Researcher: A tyrosine on a strand of the target sits amid the acidic residues of this site. The target is a DUF4279 domain-containing protein from Actinomycetes: MHVNQYAYFALFSRSTSAAEMAAVLGLEPDEITVRGSRRTAPNAIPADHCWKIVCREPGLRVDEQVARIIERLAPHTAAIAALARSLDTENGRSGAVLEVVRCFNDRGAEQHDPSDATTEAPNLFGWHLSREVLDFLQATGAALDVDEYDMTPDHAED

The starting design is a 92-residue minibinder: MKGYFIILEKIDEDRIFVRARRLDDPENRERKMILDIETGEVVFLDEDDEDDEDDEELEDLASLGWSALYVLLDNGEDFSRQPMTVYVKHLR

Modelled complex:
């Protein structure tokens, strides 16, 4: 079993661009989303602007990815908290999220090369959030979200 | 309370068939829709909408479908092995 996993901290807004968020924070994002950049009609796709700090480095556990993200964000905690409260969100939720994405893919299982260290994900299971991460989420009002995708459809039944 | 269990299947070059079940639905009802990547349109295929006539919920479902699709595409999914099972939790 392969897992392609990454984490990011994101600020979302329907009206505030990633460039505007960067200017307010004094921190350039690693990745952005522009509302409507894929399609503007009949509905904007993607639906929101997004400012992201991202860790996609292969071979890291989720907790390692998150720690690297939070280390970069920690000096900006108060500014992030203030900005997140001002962002246009549904239902009054904070515009901030720490996202963990895990894509499980078994398509290469029968083609694994034993000499390829990158095909063994040594830390597929077990991860945690440190006190420092939890304190950051509390201070900024960010939610934690974990999305897992099964990209091995031959095992998925109707 | 808007978590969904979602399955995606590519119909043709531009269209994705989506089957979605709300995790907290006591009747385990499955919603069906088609996403058209070319036009951005969504067609809901369910015939019985008497128990769920909330247009806001259908719009949320469409948004989740698009979100799941683009996460998969951005991570290299080519739909060569179908159907896909996707576990997606609504952020909102």
């Amino acid at each position: 079993m392969h897992v392609n996993q990454y984490a990011y901290f994101a600020l979302f807004s329907r009206s505030t661009s990633a460039a505007e968020m960067a200017a307010v924070l004094g921190l350039e994002p690693d990745e952005i989303t522009v509302r409507g950049s894929r399609r503007t009609a009949p509905n904007a796709i993607p639906a929101d602007h997004c400012w992201k700090i991202v860790c996609r480095e292969p071979g890291l556990r989720v907790d390692e990815q998150v720690a690297r993200i939070i280390e970069r964000l920690a000096p900006h905690t108060a500014a992030i908290a203030a900005l997140a409260r001002s962002l246009d969100t549904e239902n009054g939720r904070s515009g901030a999220v720490l996202e963990v994405v895990r894509c499980f893919n078994d398509r290469g299982a029968e083609q694994h090369d034993p000499s390829d260290a990158t095909t063994e994900a040594p830390n597929l299971f077990g991860w945690h959030l440190s006190r420092e991460v939890l304190d950051f989420l509390q201070a900024t009002g960010a939610a934690l979200d974990v999305d897992e995708y099964d990209m091995t459809p031959d095992h998925a039944e109707d | 309370m808007k978590g969904y269990f979602i399955i995606l299947e590519k119909i043709d070059e531009d269209r994705i068939f989506v089957r979605a079940r709300r995790l907290d639905d006591p009747e385990n009802r499955e919603r069906k829709m088609i996403l058209d990547i070319e036009t951005g349109e969504v067609v809901f295929l369910d015939e019985d909408d008497e128990d769920d006539e909330d247009d806001e919920e259908l719009e949320d479902l469409a948004s989740l479908g698009w979100s799941a699709l683009y996460v998969l595409l951005d991570n290299g999914e080519d739909f060569s092995r179908q159907p896909m099972t996707v576990y997606v939790k609504h952020l909102r």

Modeller: That is the target's Tyr149, which the binder meets with its helix and fifth strand. All structures and binding effects here are computed, not measured.

Researcher: What happens with the binder's aspartate 74 to tryptophan and arginine 81 to tryptophan?

Modeller: That is expected to be a weaker binder. Asp74, on the helix, forms a salt bridge with the target's Arg38, and loop residue Arg81 rests on the target's Pro153. Tryptophan cannot supply that bridge, though either edit could be responsible. No reliable pose emerges.

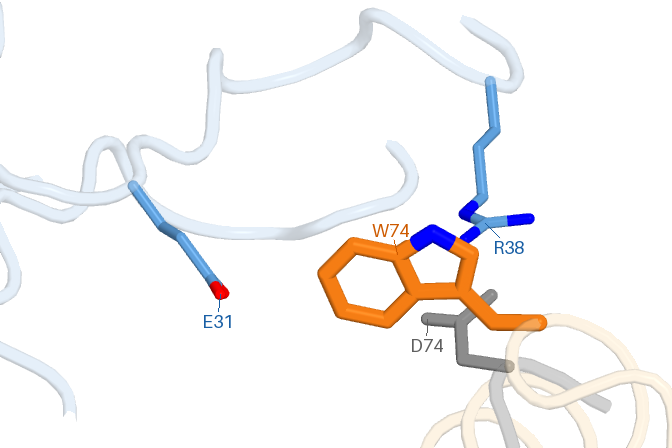
Aspartate 74 to tryptophan near the target's Glu31 and Arg38, with the old side chain gray, the new one orange and target residues blue. Throughout, dashed lines are the polar contacts of just the one model drawn; the text goes by what most predictions agree on, which may be fewer bonds.

Researcher: And asparagine 75 to methionine, glutamate 77 to methionine, aspartate 78 to phenylalanine and threonine 85 to isoleucine?

Modeller: Weaker binding is predicted, with an uncertain pose. Methionine cannot reproduce the hydrogen bond from the helix's Asn75 to the target's Tyr6, but the four effects cannot be separated.

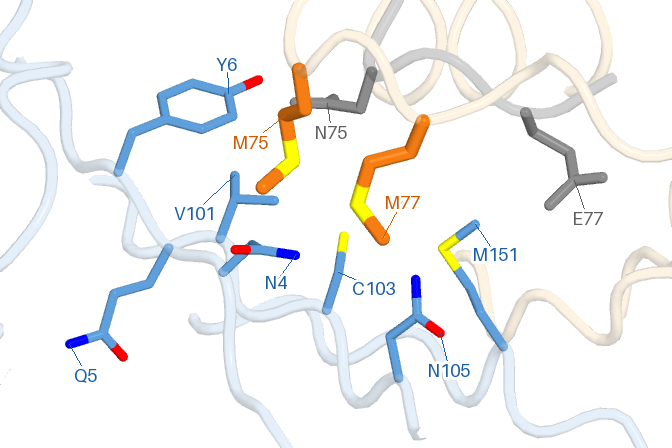
Asparagine 75 and glutamate 77 to methionine, with the target's Tyr6, Cys103 and Met151.

Researcher: What about aspartate 78 to serine alone?

Modeller: We expect a weaker binder, and its placement is unresolved. This loop aspartate only grazes the target's Arg107, so the contacts explain little.

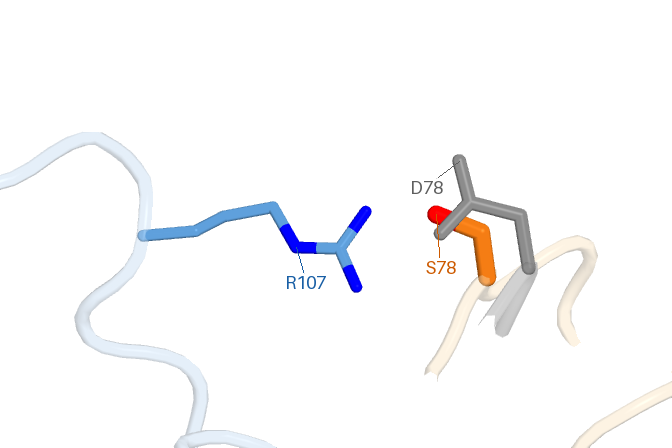
Aspartate 78 to serine near the target's Arg107.

Researcher: Aspartate 74 to lysine?

Modeller: This candidate is expected to bind more weakly. It has no dependable pose, plausibly because a positive charge replaces the salt-bridge partner of the target's Arg38.

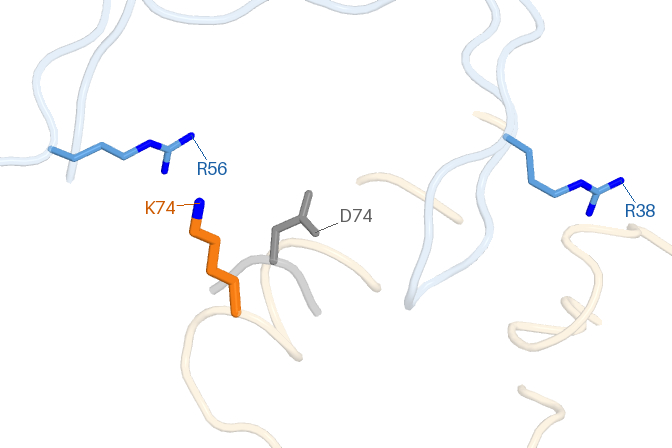
Aspartate 74 to lysine with the target's Arg38 and Arg56.

Researcher: How do arginine 19 to asparagine and arginine 81 to phenylalanine fare?

Modeller: The prediction is a weaker binder, without a settled pose. Arg19, on the second strand, has no lasting target contact, which casts suspicion on Arg81. Phenylalanine removes its repulsion with the target's Arg107, but may disturb its fit against Pro153.

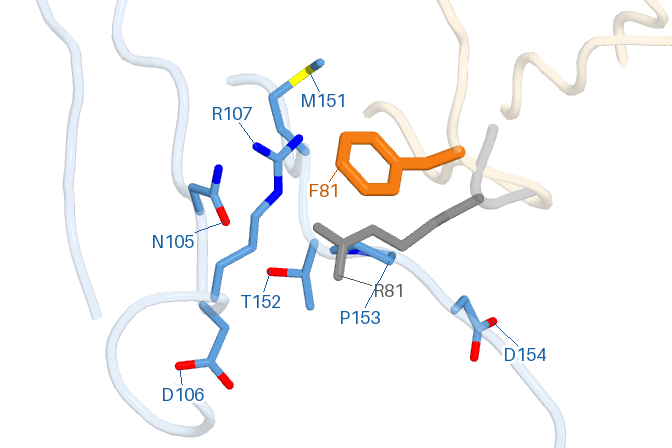
Arginine 81 to phenylalanine near the target's Asp106, Arg107 and Pro153.

Researcher: Glutamate 38 to leucine with glycine 40 to serine?

Modeller: Together they should give a weaker binder. The backbone of loop residue Glu38 hydrogen-bonds to the target's Arg39, which Gly40 just brushes. Losing glycine's flexibility could disturb that arrangement, but the new pose is too uncertain to tell.

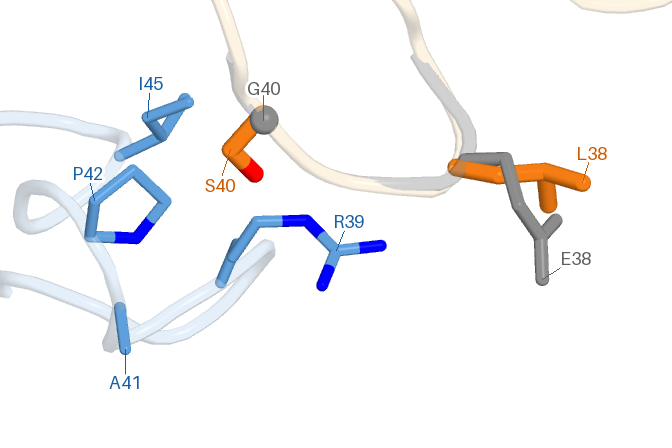
Glutamate 38 to leucine and glycine 40 to serine by the target's Arg39, Pro42 and Ile45.

Researcher: Glutamate 38 to lysine with glutamine 82 to asparagine?

Modeller: This is expected to be a stronger binder, and becomes the best design so far. Neither new loop residue holds a steady contact, so any benefit seems indirect. The pose shifts: the binder's Asp60 and Arg81 gain salt bridges with the target's Arg93 and Asp150, and its Met1 settles against Asp145. The hydrogen bonds to the target's Arg39 and Tyr6 disappear.

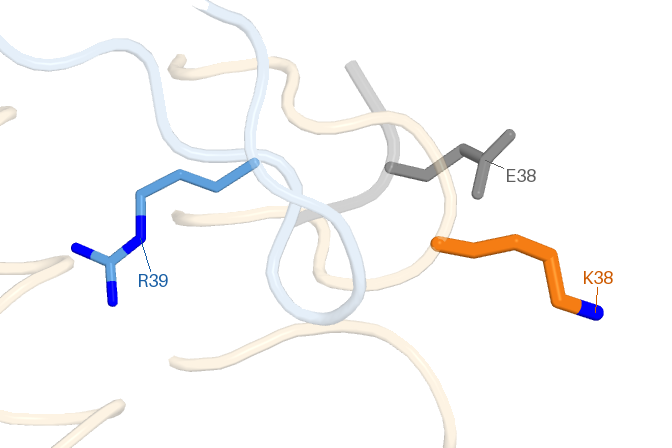
Glutamate 38 to lysine near the target's Arg39.

Researcher: On that design, what does valine 71 to phenylalanine do?

Modeller: It is expected to make a much weaker binder. Val71 lies on the helix against the target's Tyr149. A large ring may not fit with the rest of this interface unchanged, and no credible pose is found.

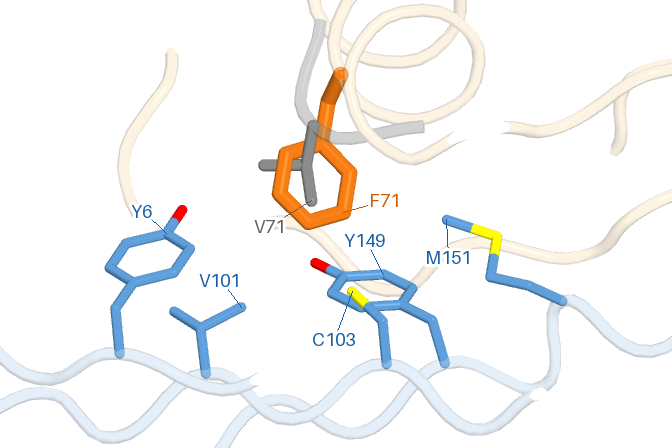
Valine 71 to phenylalanine among the target's Tyr6, Val101, Cys103, Tyr149 and Met151.

Researcher: Lysine 38 to threonine with threonine 39 to valine?

Modeller: Predicted binding weakens. Neither loop position steadily touches the target before or after. Elsewhere, the binder loses the Asp60 bridge, the Met1 contact and the packing of Tyr87 on the target's Glu148, for no evident local reason.

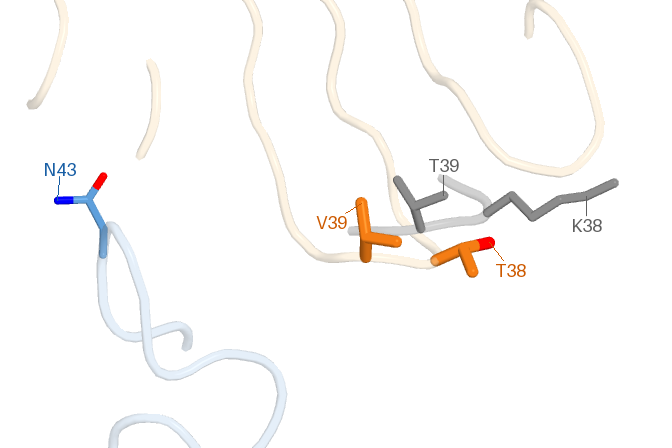
Lysine 38 to threonine and threonine 39 to valine near the target's Asn43.

Researcher: Take lysine 38 to isoleucine, leucine 72 to glutamine, methionine 84 to arginine and arginine 92 to tyrosine.

Modeller: A much weaker binder is expected, with no trustworthy pose. Leu72 on the helix and Met84 on the fifth strand both touch the target's Met151, so making them polar probably costs hydrophobic packing. Replacing Arg92, which lies against the target's Phe12 and Val97, may also matter.

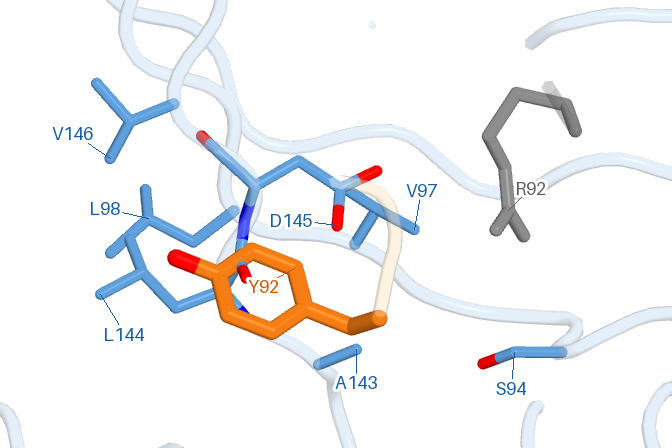
Arginine 92 to tyrosine near the target's Ser94, Val97 and Asp145.

Researcher: Methionine 84 to histidine and arginine 92 to glutamine?

Modeller: The pair is predicted to weaken binding. His84 only skims the target's Met151, and Gln92 gives up arginine's packing and hydrogen bonds, merely brushing the target's Arg93. The binder moves, losing the Asp60 and Arg81 bridges.

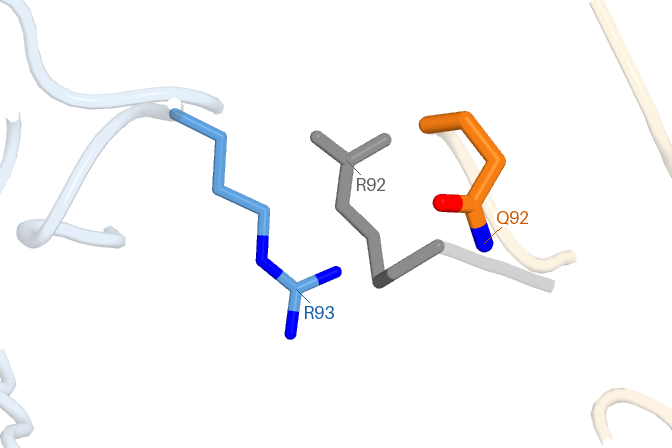
Arginine 92 to glutamine beside the target's Arg93.

Researcher: Leucine 72 to lysine?

Modeller: Expect a much weaker binder. Leucine covers the target's Tyr149 and Met151, where a charge is probably costly to bury. The model cannot place this candidate with confidence.

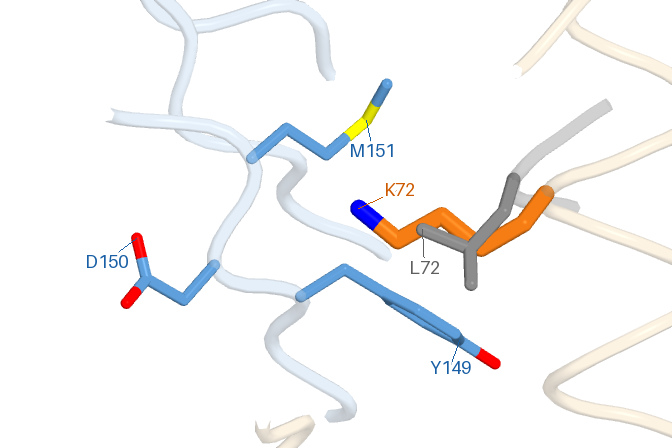
Leucine 72 to lysine by the target's Tyr149, Asp150 and Met151.

Researcher: What about isoleucine 37 to valine, valine 71 to phenylalanine, valine 86 to serine and tyrosine 87 to alanine?

Modeller: That combination is expected to be a stronger binder, making it the best design so far. Phe71 now reaches the target's Tyr6, Val101 and Cys103 as well as Tyr149. The fifth strand slides along: Ser86 pairs its backbone with the target's Asp150, and Ala87 leaves Glu148 and Asp150 to take over valine's packing on Tyr149. Val37 stays out of steady contact.

In this shifted pose, Arg81 bridges to the target's Asp106 instead, Thr85 replaces Met84 against Met151, and the Asp60 bridge goes. Since phenylalanine alone fares badly, the smaller strand residues may be making room for it.

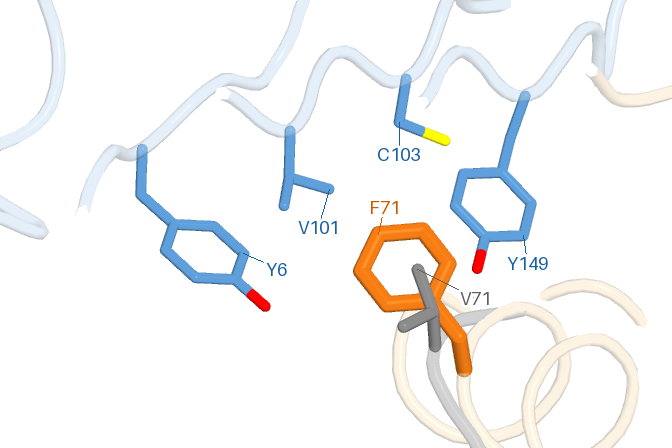
Valine 71 to phenylalanine with the target's Tyr6, Val101, Cys103 and Tyr149.

Researcher: From there, leucine 72 to phenylalanine and arginine 92 to glutamine?

Modeller: Predicted binding strengthens, and both edits join the best design so far. Phe72 keeps leucine's partners, the target's Tyr149 and Met151, with a broader hydrophobic face. Gln92 stays on the target's Phe12, dropping the hydrogen bond to Ser94 but also the like-charge encounter with Arg93. The same glutamine appears in a weaker candidate earlier, so its own contribution is unclear.

The pose moves again. The binder's Lys38 and Thr39 gain backbone hydrogen bonds to the target's Arg39, and Trp66 meets Ile45, while Phe71 leaves Tyr6 and Glu77 leaves Met151.

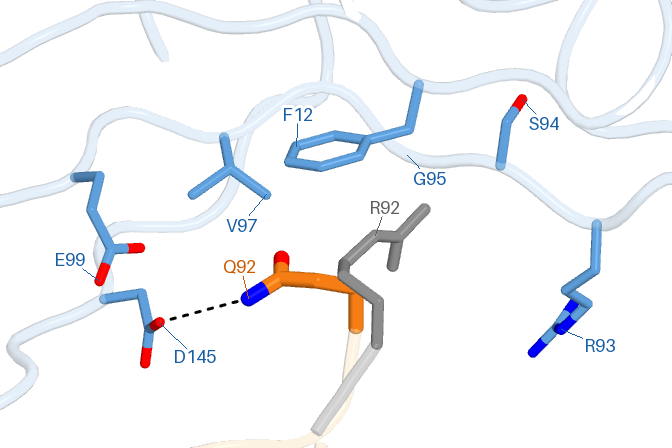
Arginine 92 to glutamine near the target's Phe12, Arg93 and Ser94.

Researcher: And glutamate 77 to phenylalanine?

Modeller: This is expected to be a stronger binder, and the edit is kept. The loop glutamate has no steady partner, whereas phenylalanine lies against the target's Met151. As the only edit, it earns the credit, probably by covering more nonpolar surface.

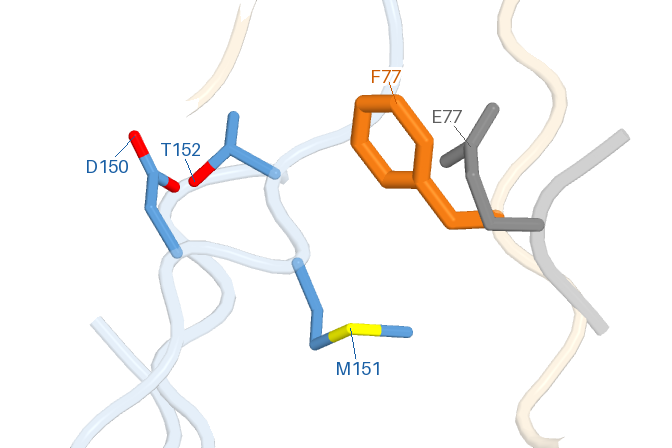
Glutamate 77 to phenylalanine beside the target's Asp150, Met151 and Thr152.

Researcher: Which design is best overall?

Modeller: That last candidate, expected to be a much stronger binder than the start, with a confidently predicted interface: MKGYFIILEKIDEDRIFVRARRLDDPENRERKMILDVKTGEVVFLDEDDEDDEDDEELEDLASLGWSALYFFLDNGFDFSRNPMTSAVKHLQ

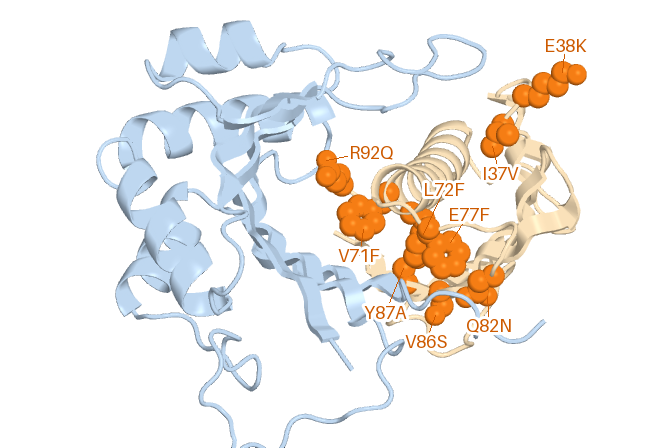
The final complex, with the target pale blue, the binder pale orange and side chains that differ from the start as orange spheres.

Researcher: So what does this target want from a binder?

Modeller: The predictions favor hydrophobic cover over the target's Val101, Cys103, Tyr149 and Met151, supplied by the binder's Phe71, Phe72 and Phe77. The ring at 71 is favored only in a combination that includes small side chains at 86 and 87. Alongside, the binder's Ser86 and Val88 pair backbones with the target's Asp150 and Glu148, while Lys89 and His90 offer polar partners to Asp147.

The target's arginines suit acidic side chains: the binder's Asp74 meets Arg38, and its Glu59 and Asp60 meet Arg14, with Asp60 also reaching Arg93. The binder's aromatic Trp66 and Tyr70 cover the target's Ile45. The predictions argue against a positive charge at binder position 72 or 74, against serine at 78, and against adding bulk at 71 on its own.